Interviewer: What chemical problem does this site pose?

Designer: The target, a DUF3291 domain-containing protein from Maricaulis, presents helices and loops where aromatic rings lie among charged side chains. A binder has to cover greasy surface while leaving those charges with water or a partner. All structures and outcomes here are computed, not measured.

Interviewer: The target sequence is: MARHLAQLNIAWMRGSIDDPVMADFVGAIDSVHKLAGRSPGFVRIVPDNGYQPWGDPKALPNLTVWEDINSLRDFTYRSAHGNLFSKRDKWFVSPGRAHMALWWFDDTGDGPDYDDAIRRLDHLQQNGPSPEAFTFGQPYDVDGVPLGMPSENRMKTDVD

The starting 64-residue minibinder is: DVEEFYKLGSGDLSEEEFNKAFEKMKKMFNKLLDKYEKGELKDPKDQEILQQLMTILEDMAPFI

In silico complex, binder last:
């Protein structure tokens, strides 16, 4: 049994996944998922099977599992995602809420569960970062201890 | 410094302006992150810049 890091991301589409403008997004995300599969520390993509966050047909989820936060951070920020960021307004509305959450879980080879992932994202929205759900800017370790990000006011254990 | 990067979330930039600023921000972020991961990011100002860049990037990454 391993302690792994889950990441949930939600994007809200402007229209339907079947709209012609979404074809280039679908192609781009397939390439991103293949790159993730070759990245150090990647464990798996959790299939959504048509799951609709909050019952919202425009809310598109992505749930992945990683060995540690450095692996996920390296994939997220160091890989060639630039064209996705510049085109996001073409596909998605700007979120007015928390749209990404991280958490540690006991990985038995299945999950995490999408309903639990949404509950954690809602917890992050309502309460801010905690060991139950956090962000890259305010991360926690496997024991729920705040990890150092370079902000003296936010990091009680960061001595650098 | 990071002031030019706060405009990335504003919607006020052309696609060309966005791409140029974004690549510049990504290069700065990667340099600071490399130092942080090696335990070499000691200057409190640089630590704060890395935190600010992380926040900007998280706000802009709606899917992945």
């Amino acid at each position: 049994m391993a302690r792994h890091l889950a990441q949930l991301n939600i994007a809200w589409m402007r229209g339907s996944i079947d709209d012609p403008v979404m074809a280039d997004f679908v192609g781009a995300i397939d390439s991103v998922h293949k790159l993730a599969g070759r990245s150090p520390g990647f464990v798996r993509i959790v299939p959504d099977n048509g799951y609709q966050p909050w019952g919202d047909p425009k809310a598109l989820p992505n749930l992945t599992v990683w060995e540690d936060i450095n692996s996920l951070r390296d994939f997220t920020y160091r890989s060639a995602h630039g064209n996705l960021f510049s085109k996001r307004d073409k596909w998605f509305v700007s979120p007015g809420r928390a749209h990404m959450a991280l958490w540690w879980f006991d990985d038995t080879g299945d999950g995490p569960d999408y309903d639990d992932a949404i509950r954690r994202l809602d917890h992050l929205q309502q309460n801010g970062p905690s060991p139950e759900a956090f962000t890259f800017g305010q991360p926690y370790d496997v024991d729920g201890v705040p990890l150092g990000m370079p902000s003296e006011n936010r990091m009680k254990t960061d001595v650098d | 410094d990071v002031e030019e990067f706060y405009k990335l979330g504003s919607g006020d930039l052309s696609e060309e302006e966005f791409n140029k600023a974004f690549e510049k921000m990504k290069k700065m972020f990667n340099k600071l992150l490399d130092k942080y991961e090696k335990g070499e990011l000691k200057d409190p100002k640089d630590q704060e810049i890395l935190q600010q860049l992380m926040t900007i990037l998280e706000d802009m990454a709606p899917f992945i």

What comes of the binder substitutions M60→L, in helix 3, and I64→Q, at the tail's end?

Designer: Predicted binding is essentially unchanged. Neither the start nor this mutant docks convincingly, so contacts can't be compared. The start remains the working design, which only an improvement replaces.

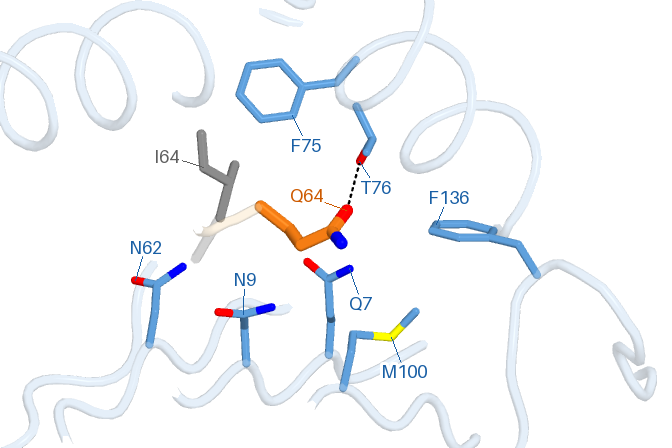
I64→Q is shown with the old side chain gray, the new one orange, and target residues including Q7 and N9 blue. Here and below, any dashes link polar atoms that lie close in one sampled model; the description keeps to bonds found in a majority of the models.

Interviewer: What about F29→L in helix 2 with L57→F in helix 3?

Designer: The modelled interface improves greatly, and both are carried forward. The binder now takes a definite position, with L29 against target Y77 and F57 against target T76, Y77, A80 and F85. A phenyl ring plausibly suits that largely nonpolar patch, though neither substitution can take sole credit.

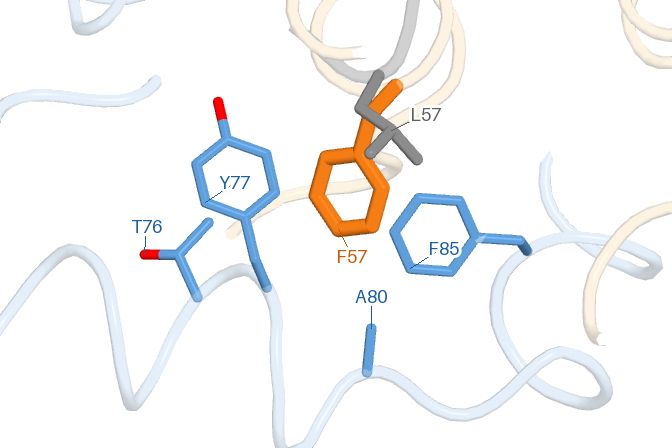
L57→F is shown with target T76, Y77, A80 and F85.

Interviewer: And L29→Y, F57→L and E58→G?

Designer: They are computed to be strongly unfavorable, leaving no reliable pose. Both newly placed side chains are replaced, and glycine can't reproduce E58's hydrogen bond to target Y77 or its packing against target M100 and F136. Glycine may also loosen helix 3.

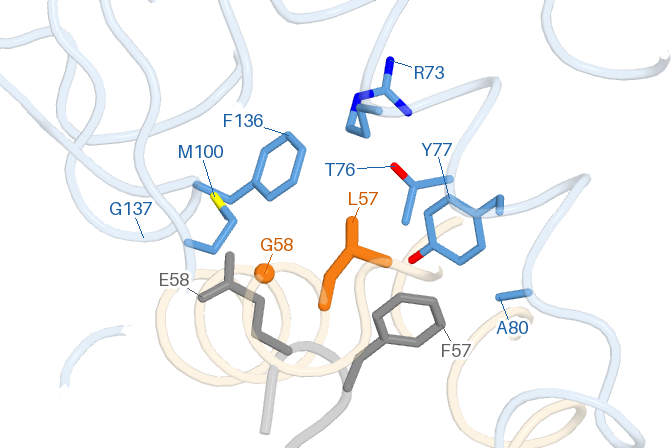
F57→L and E58→G appear with target Y77, M100 and F136.

Interviewer: How does E37→K, in helix 2, fare with F57→M?

Designer: The pair is predicted to impair binding. Position 37 trades a salt bridge with target R78 for one with target D74, staying near a like charge either way. M57 keeps target Y77 and F85 but loses T76 and A80, and binder L33 leaves target Y77. Thinner packing seems the likelier cost.

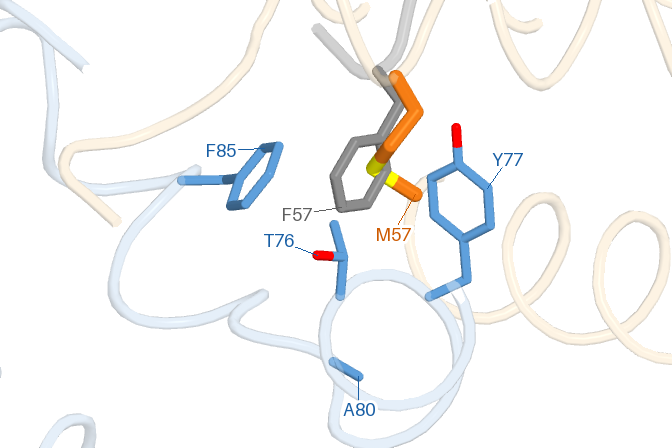
F57→M is drawn beside target T76, Y77, A80 and F85.

Interviewer: What do P62→E and F63→L do in the tail?

Designer: The modelled interface deteriorates sharply. P62's packing against target L84, F85 and R88 gives way to a salt bridge with R88. F63 rests on a patch including target A11, F25 and I29, of which leucine keeps only F25 while shifting toward L84, F85 and F92. The charge pair apparently can't compensate.

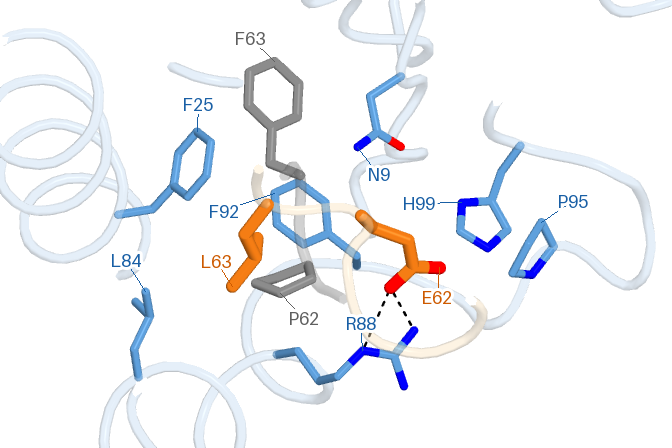
F63→L and P62→E appear with target F25, L84, R88 and F92.

Interviewer: And L8→D, in helix 1, with M60→Y?

Designer: Binding is predicted to weaken greatly, with no dependable placement. M60 lies against target F85 and R88, its backbone hydrogen-bonding to R88, and tyrosine may fit poorly there. L8 only grazes that arginine, so aspartate might instead disturb the binder's fold.

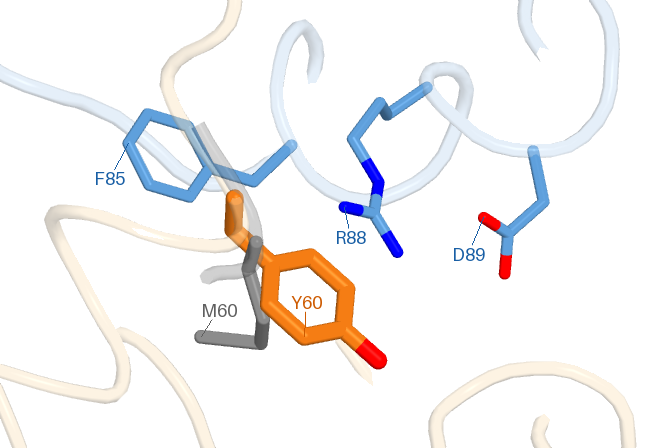
M60→Y is shown near target F85, R88 and D89.

Interviewer: What about L33→M, in helix 2, with E58→N?

Designer: This mutant is computed to be unfavorable. Methionine keeps leucine's contacts with target R73 and Y77. N58 still hydrogen-bonds to target Y77 but loses H99, M100 and F136, while binder M60 loses its backbone bond. That suggests the shorter side chain at 58 is the problem.

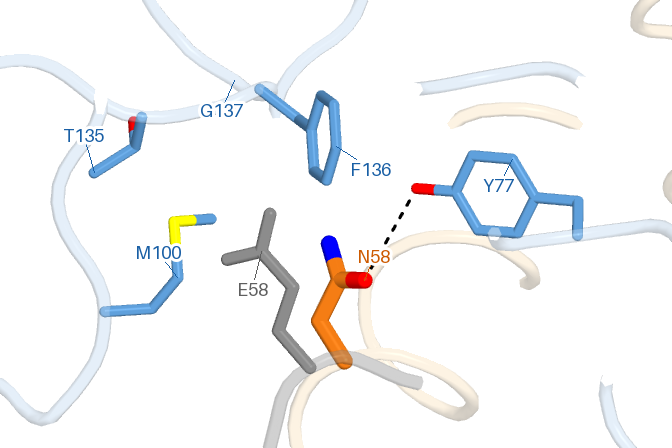
E58→N appears with target Y77, M100 and F136.

Interviewer: Suppose F18→R, in helix 2, accompanies F63→M?

Designer: Together they are predicted to impair binding severely. R18 keeps target S86 and pairs with D89 but gives up F85. M63 abandons the phenylalanine's patch and merely brushes target R88. Binder D34 and E37 also lose their bridges to target R78, and scattered new contacts apparently can't offset these losses.

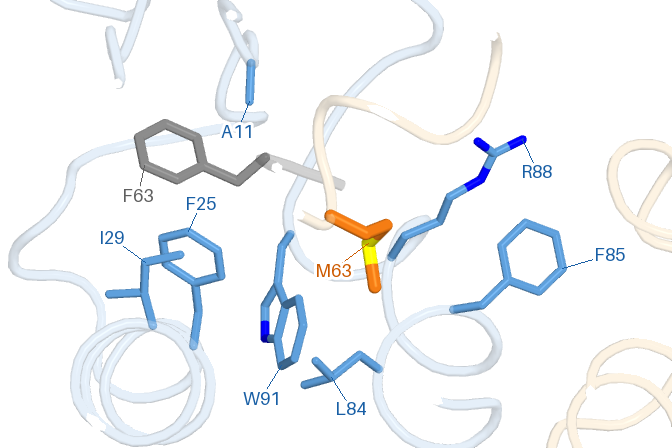
F63→M is drawn with target A11, F25, I29 and R88.

Interviewer: And Q51→M with F57→M, both in helix 3?

Designer: The modelled interface deteriorates. Position 51 moves from target G137 to P150 and S151, M57 again loses target T76 and A80, and the tail's contacts shift. The recurring loss suggests that methionine covers this patch less well than a ring.

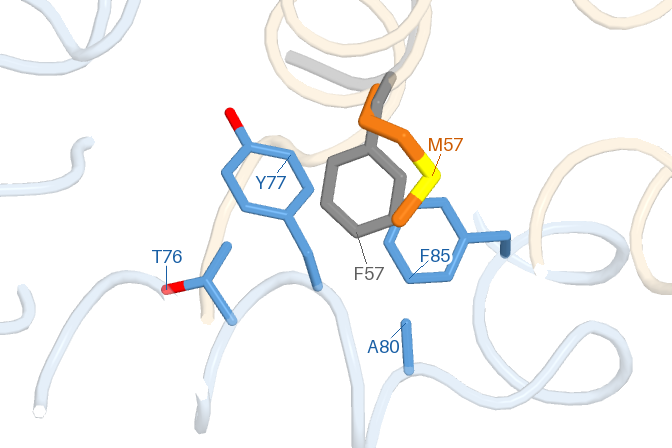
F57→M appears among target T76, Y77, A80 and F85.

Interviewer: What happens with L8→F and E23→G?

Designer: They are computed to be highly unfavorable, and the binder has no settled position. The old contacts don't explain it, since L8 only skims target R88 and E23 hardly reaches target G82. Glycine may destabilize helix 2.

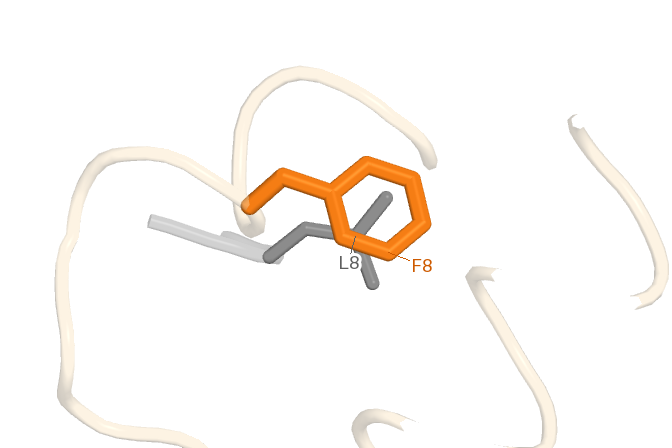
L8→F is shown with no target residue close enough to draw.

Interviewer: How about K26→R and L29→K in helix 2?

Designer: Predicted binding weakens drastically, and no trustworthy pose emerges. K26 hydrogen-bonds to the target backbone at R78 and A80, while L29 touches target Y77. Putting a charge in that nonpolar contact could be costly, though the arginine may contribute.

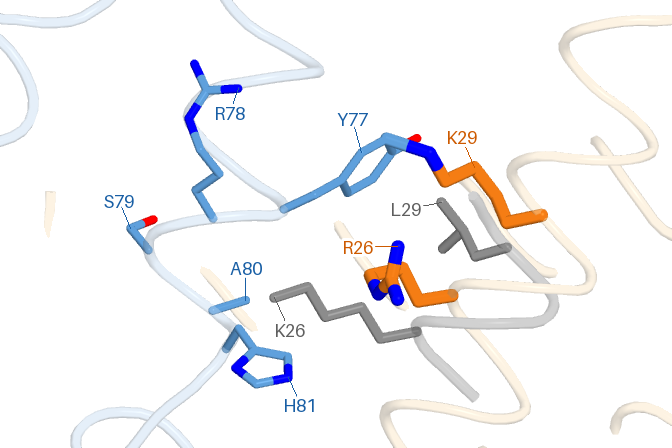
K26→R and L29→K appear with target Y77, R78 and A80.

Interviewer: And Y36→H and E37→R in helix 2, plus M54→W in helix 3?

Designer: The modelled interface deteriorates markedly. H36 meets target M149 where tyrosine made only glancing contacts, and R37 bridges to target D74 instead of R78. W54 keeps target F136 but exchanges Y77 for R73. Binder K26 shifts toward target Y77 and, like binder D34, releases target R78, which may outweigh the gains.

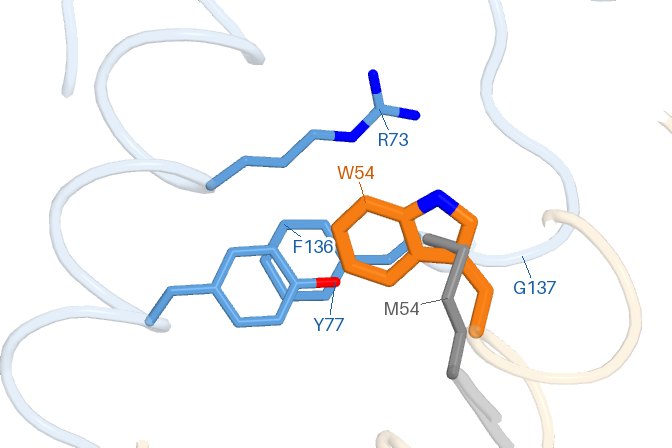
M54→W is drawn beside target R73, Y77 and F136.

Interviewer: What do N30→I and L33→F do in helix 2?

Designer: They are predicted to strengthen binding, and both join the working design. I30 replaces a hydrogen bond to target Y77's backbone with packing on that residue, retaining R78. F33 adds target N70 and D74 to leucine's R73 and Y77. Binder N19 gains target G82 and N83, although binder E37 loses its bridge and M54 its earlier contacts. Broader nonpolar coverage probably pays for this.

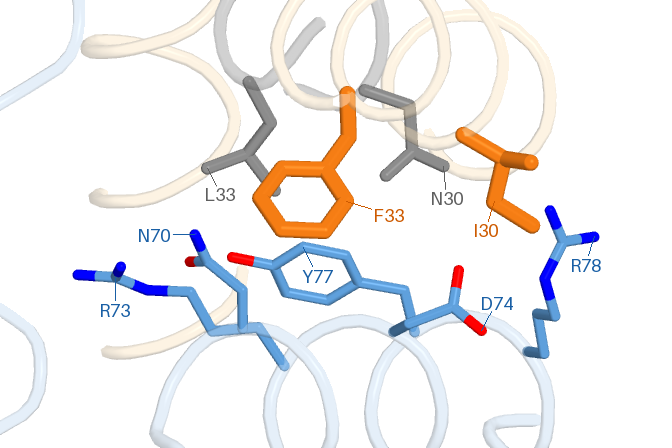
L33→F and N30→I appear with target N70, R73, D74, Y77 and R78.

Interviewer: What about K26→R, K42→T and M54→E?

Designer: Computed binding stays about level, so none is kept. R26 bonds to the target backbone at Y77 and R78 rather than R78 and A80. Loop position 42 makes no lasting contact either way. E54 leaves target M149 and P150, bridges to R73 and hydrogen-bonds to Y77, seemingly an even exchange.

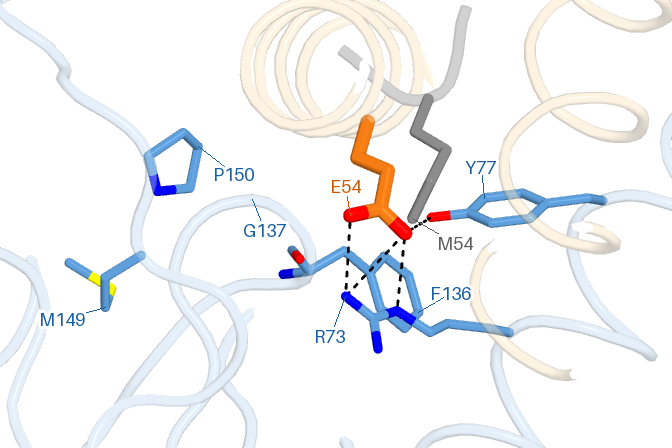
M54→E is shown with target R73, Y77, M149 and P150.

Interviewer: And E37→K, K42→T and I64→Q?

Designer: This combination is computed to be favorable, and all three are carried forward. E37, now unpaired beside target D74, becomes a lysine that bridges to it, though close to target R78. T42 stays off the interface, and position 64 leaves target I29 to brush Q7 and N9. Binder E15 gains target S86 and a bridge to K90. The charge reversal plausibly helps because here it sacrifices no bridge, but its effect isn't isolated.

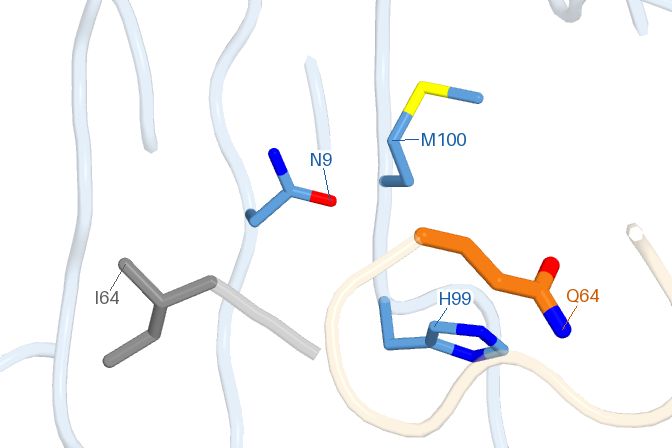
I64→Q appears near target N9, H99 and M100, with the earlier binder laid onto the mutant's pose.

Interviewer: How does K26→R fare with E58→I?

Designer: Binding is predicted to be greatly impaired, without a credible pose. Beforehand, K26 holds the target backbone and E58 rests on target F136. Since R26 was tolerated in another combination, suspicion falls on isoleucine, whose branched, nonpolar side chain may fit poorly.

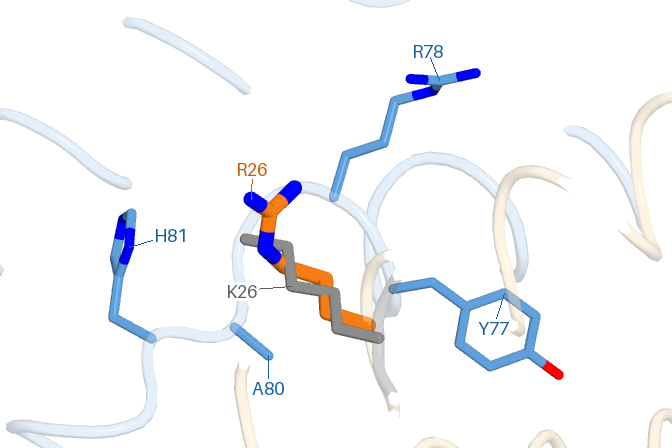
K26→R appears near target Y77, R78 and A80, with the mutant laid onto the earlier pose.

Interviewer: And L50→Y, F57→M and E58→I, all in helix 3?

Designer: The modelled interface deteriorates badly, and docking becomes uncertain. L50's contact with target P150, F57's with target T76, Y77 and A80, and E58's with target F136 are all at stake. This fits the earlier results at 57 and 58, without clearing the tyrosine.

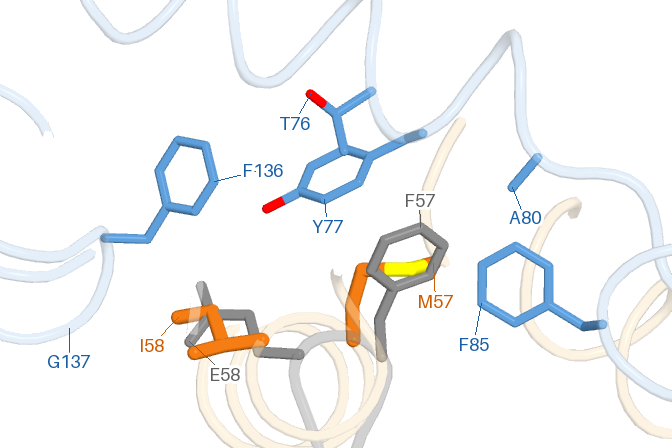
E58→I and F57→M appear near target Y77 and F136, with the mutant laid onto the earlier pose.

Interviewer: What comes of F18→N, D34→N and L50→H?

Designer: They are predicted to weaken binding substantially. N18 keeps target S86 but loses F85, neutral N34 forfeits the bridge to target R78, and H50 moves from target P150 to M149. Binder E15's bridge also disappears. Lost packing and lost charge pairing probably both matter.

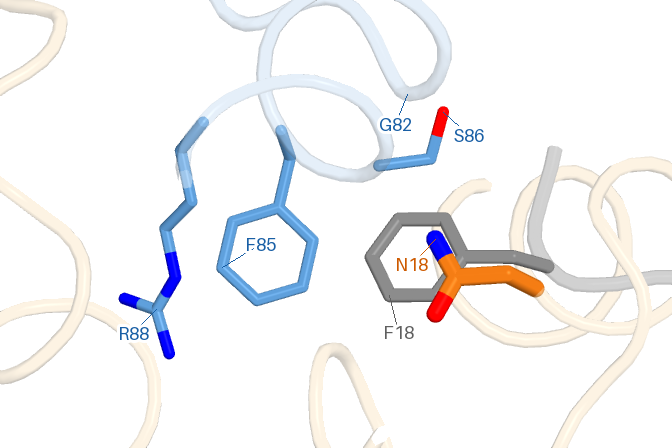
F18→N is drawn with target G82, F85 and S86.

Interviewer: Which design comes out best overall?

Designer: The one carrying F29→L, N30→I, L33→F, E37→K, K42→T, L57→F and I64→Q. It is predicted to bind far better than the start, with a confidently modelled interface.

Its sequence is: DVEEFYKLGSGDLSEEEFNKAFEKMKKMLIKLFDKYKKGELTDPKDQEILQQLMTIFEDMAPFQ

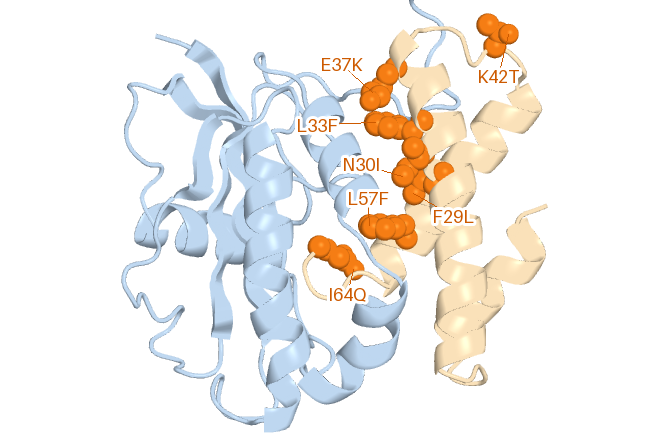
The final complex shows the target in pale blue and the binder in pale orange, with substituted side chains as orange spheres.

Interviewer: So what does this target want from a binder?

Designer: The predictions favor nonpolar coverage of target Y77, supplied by aliphatic L29 and I30 and aromatic F33 and F57 on the binder. Binder F18, F22, M60 and P62 similarly cover target F85, while binder F63 meets target F92. Around these patches they favor matched polar groups: binder K26 on the target backbone, and binder D34, K37 and E15 opposite target R78, D74 and K90, respectively. Glutamate at binder 58 also seems worth keeping.

They argue against removing the binder's rings at 18, 57 or 63, charging position 29, or putting glycine into its helices, although every such change came with others. A new salt bridge is no assurance of better predicted binding when nonpolar packing is lost along with it.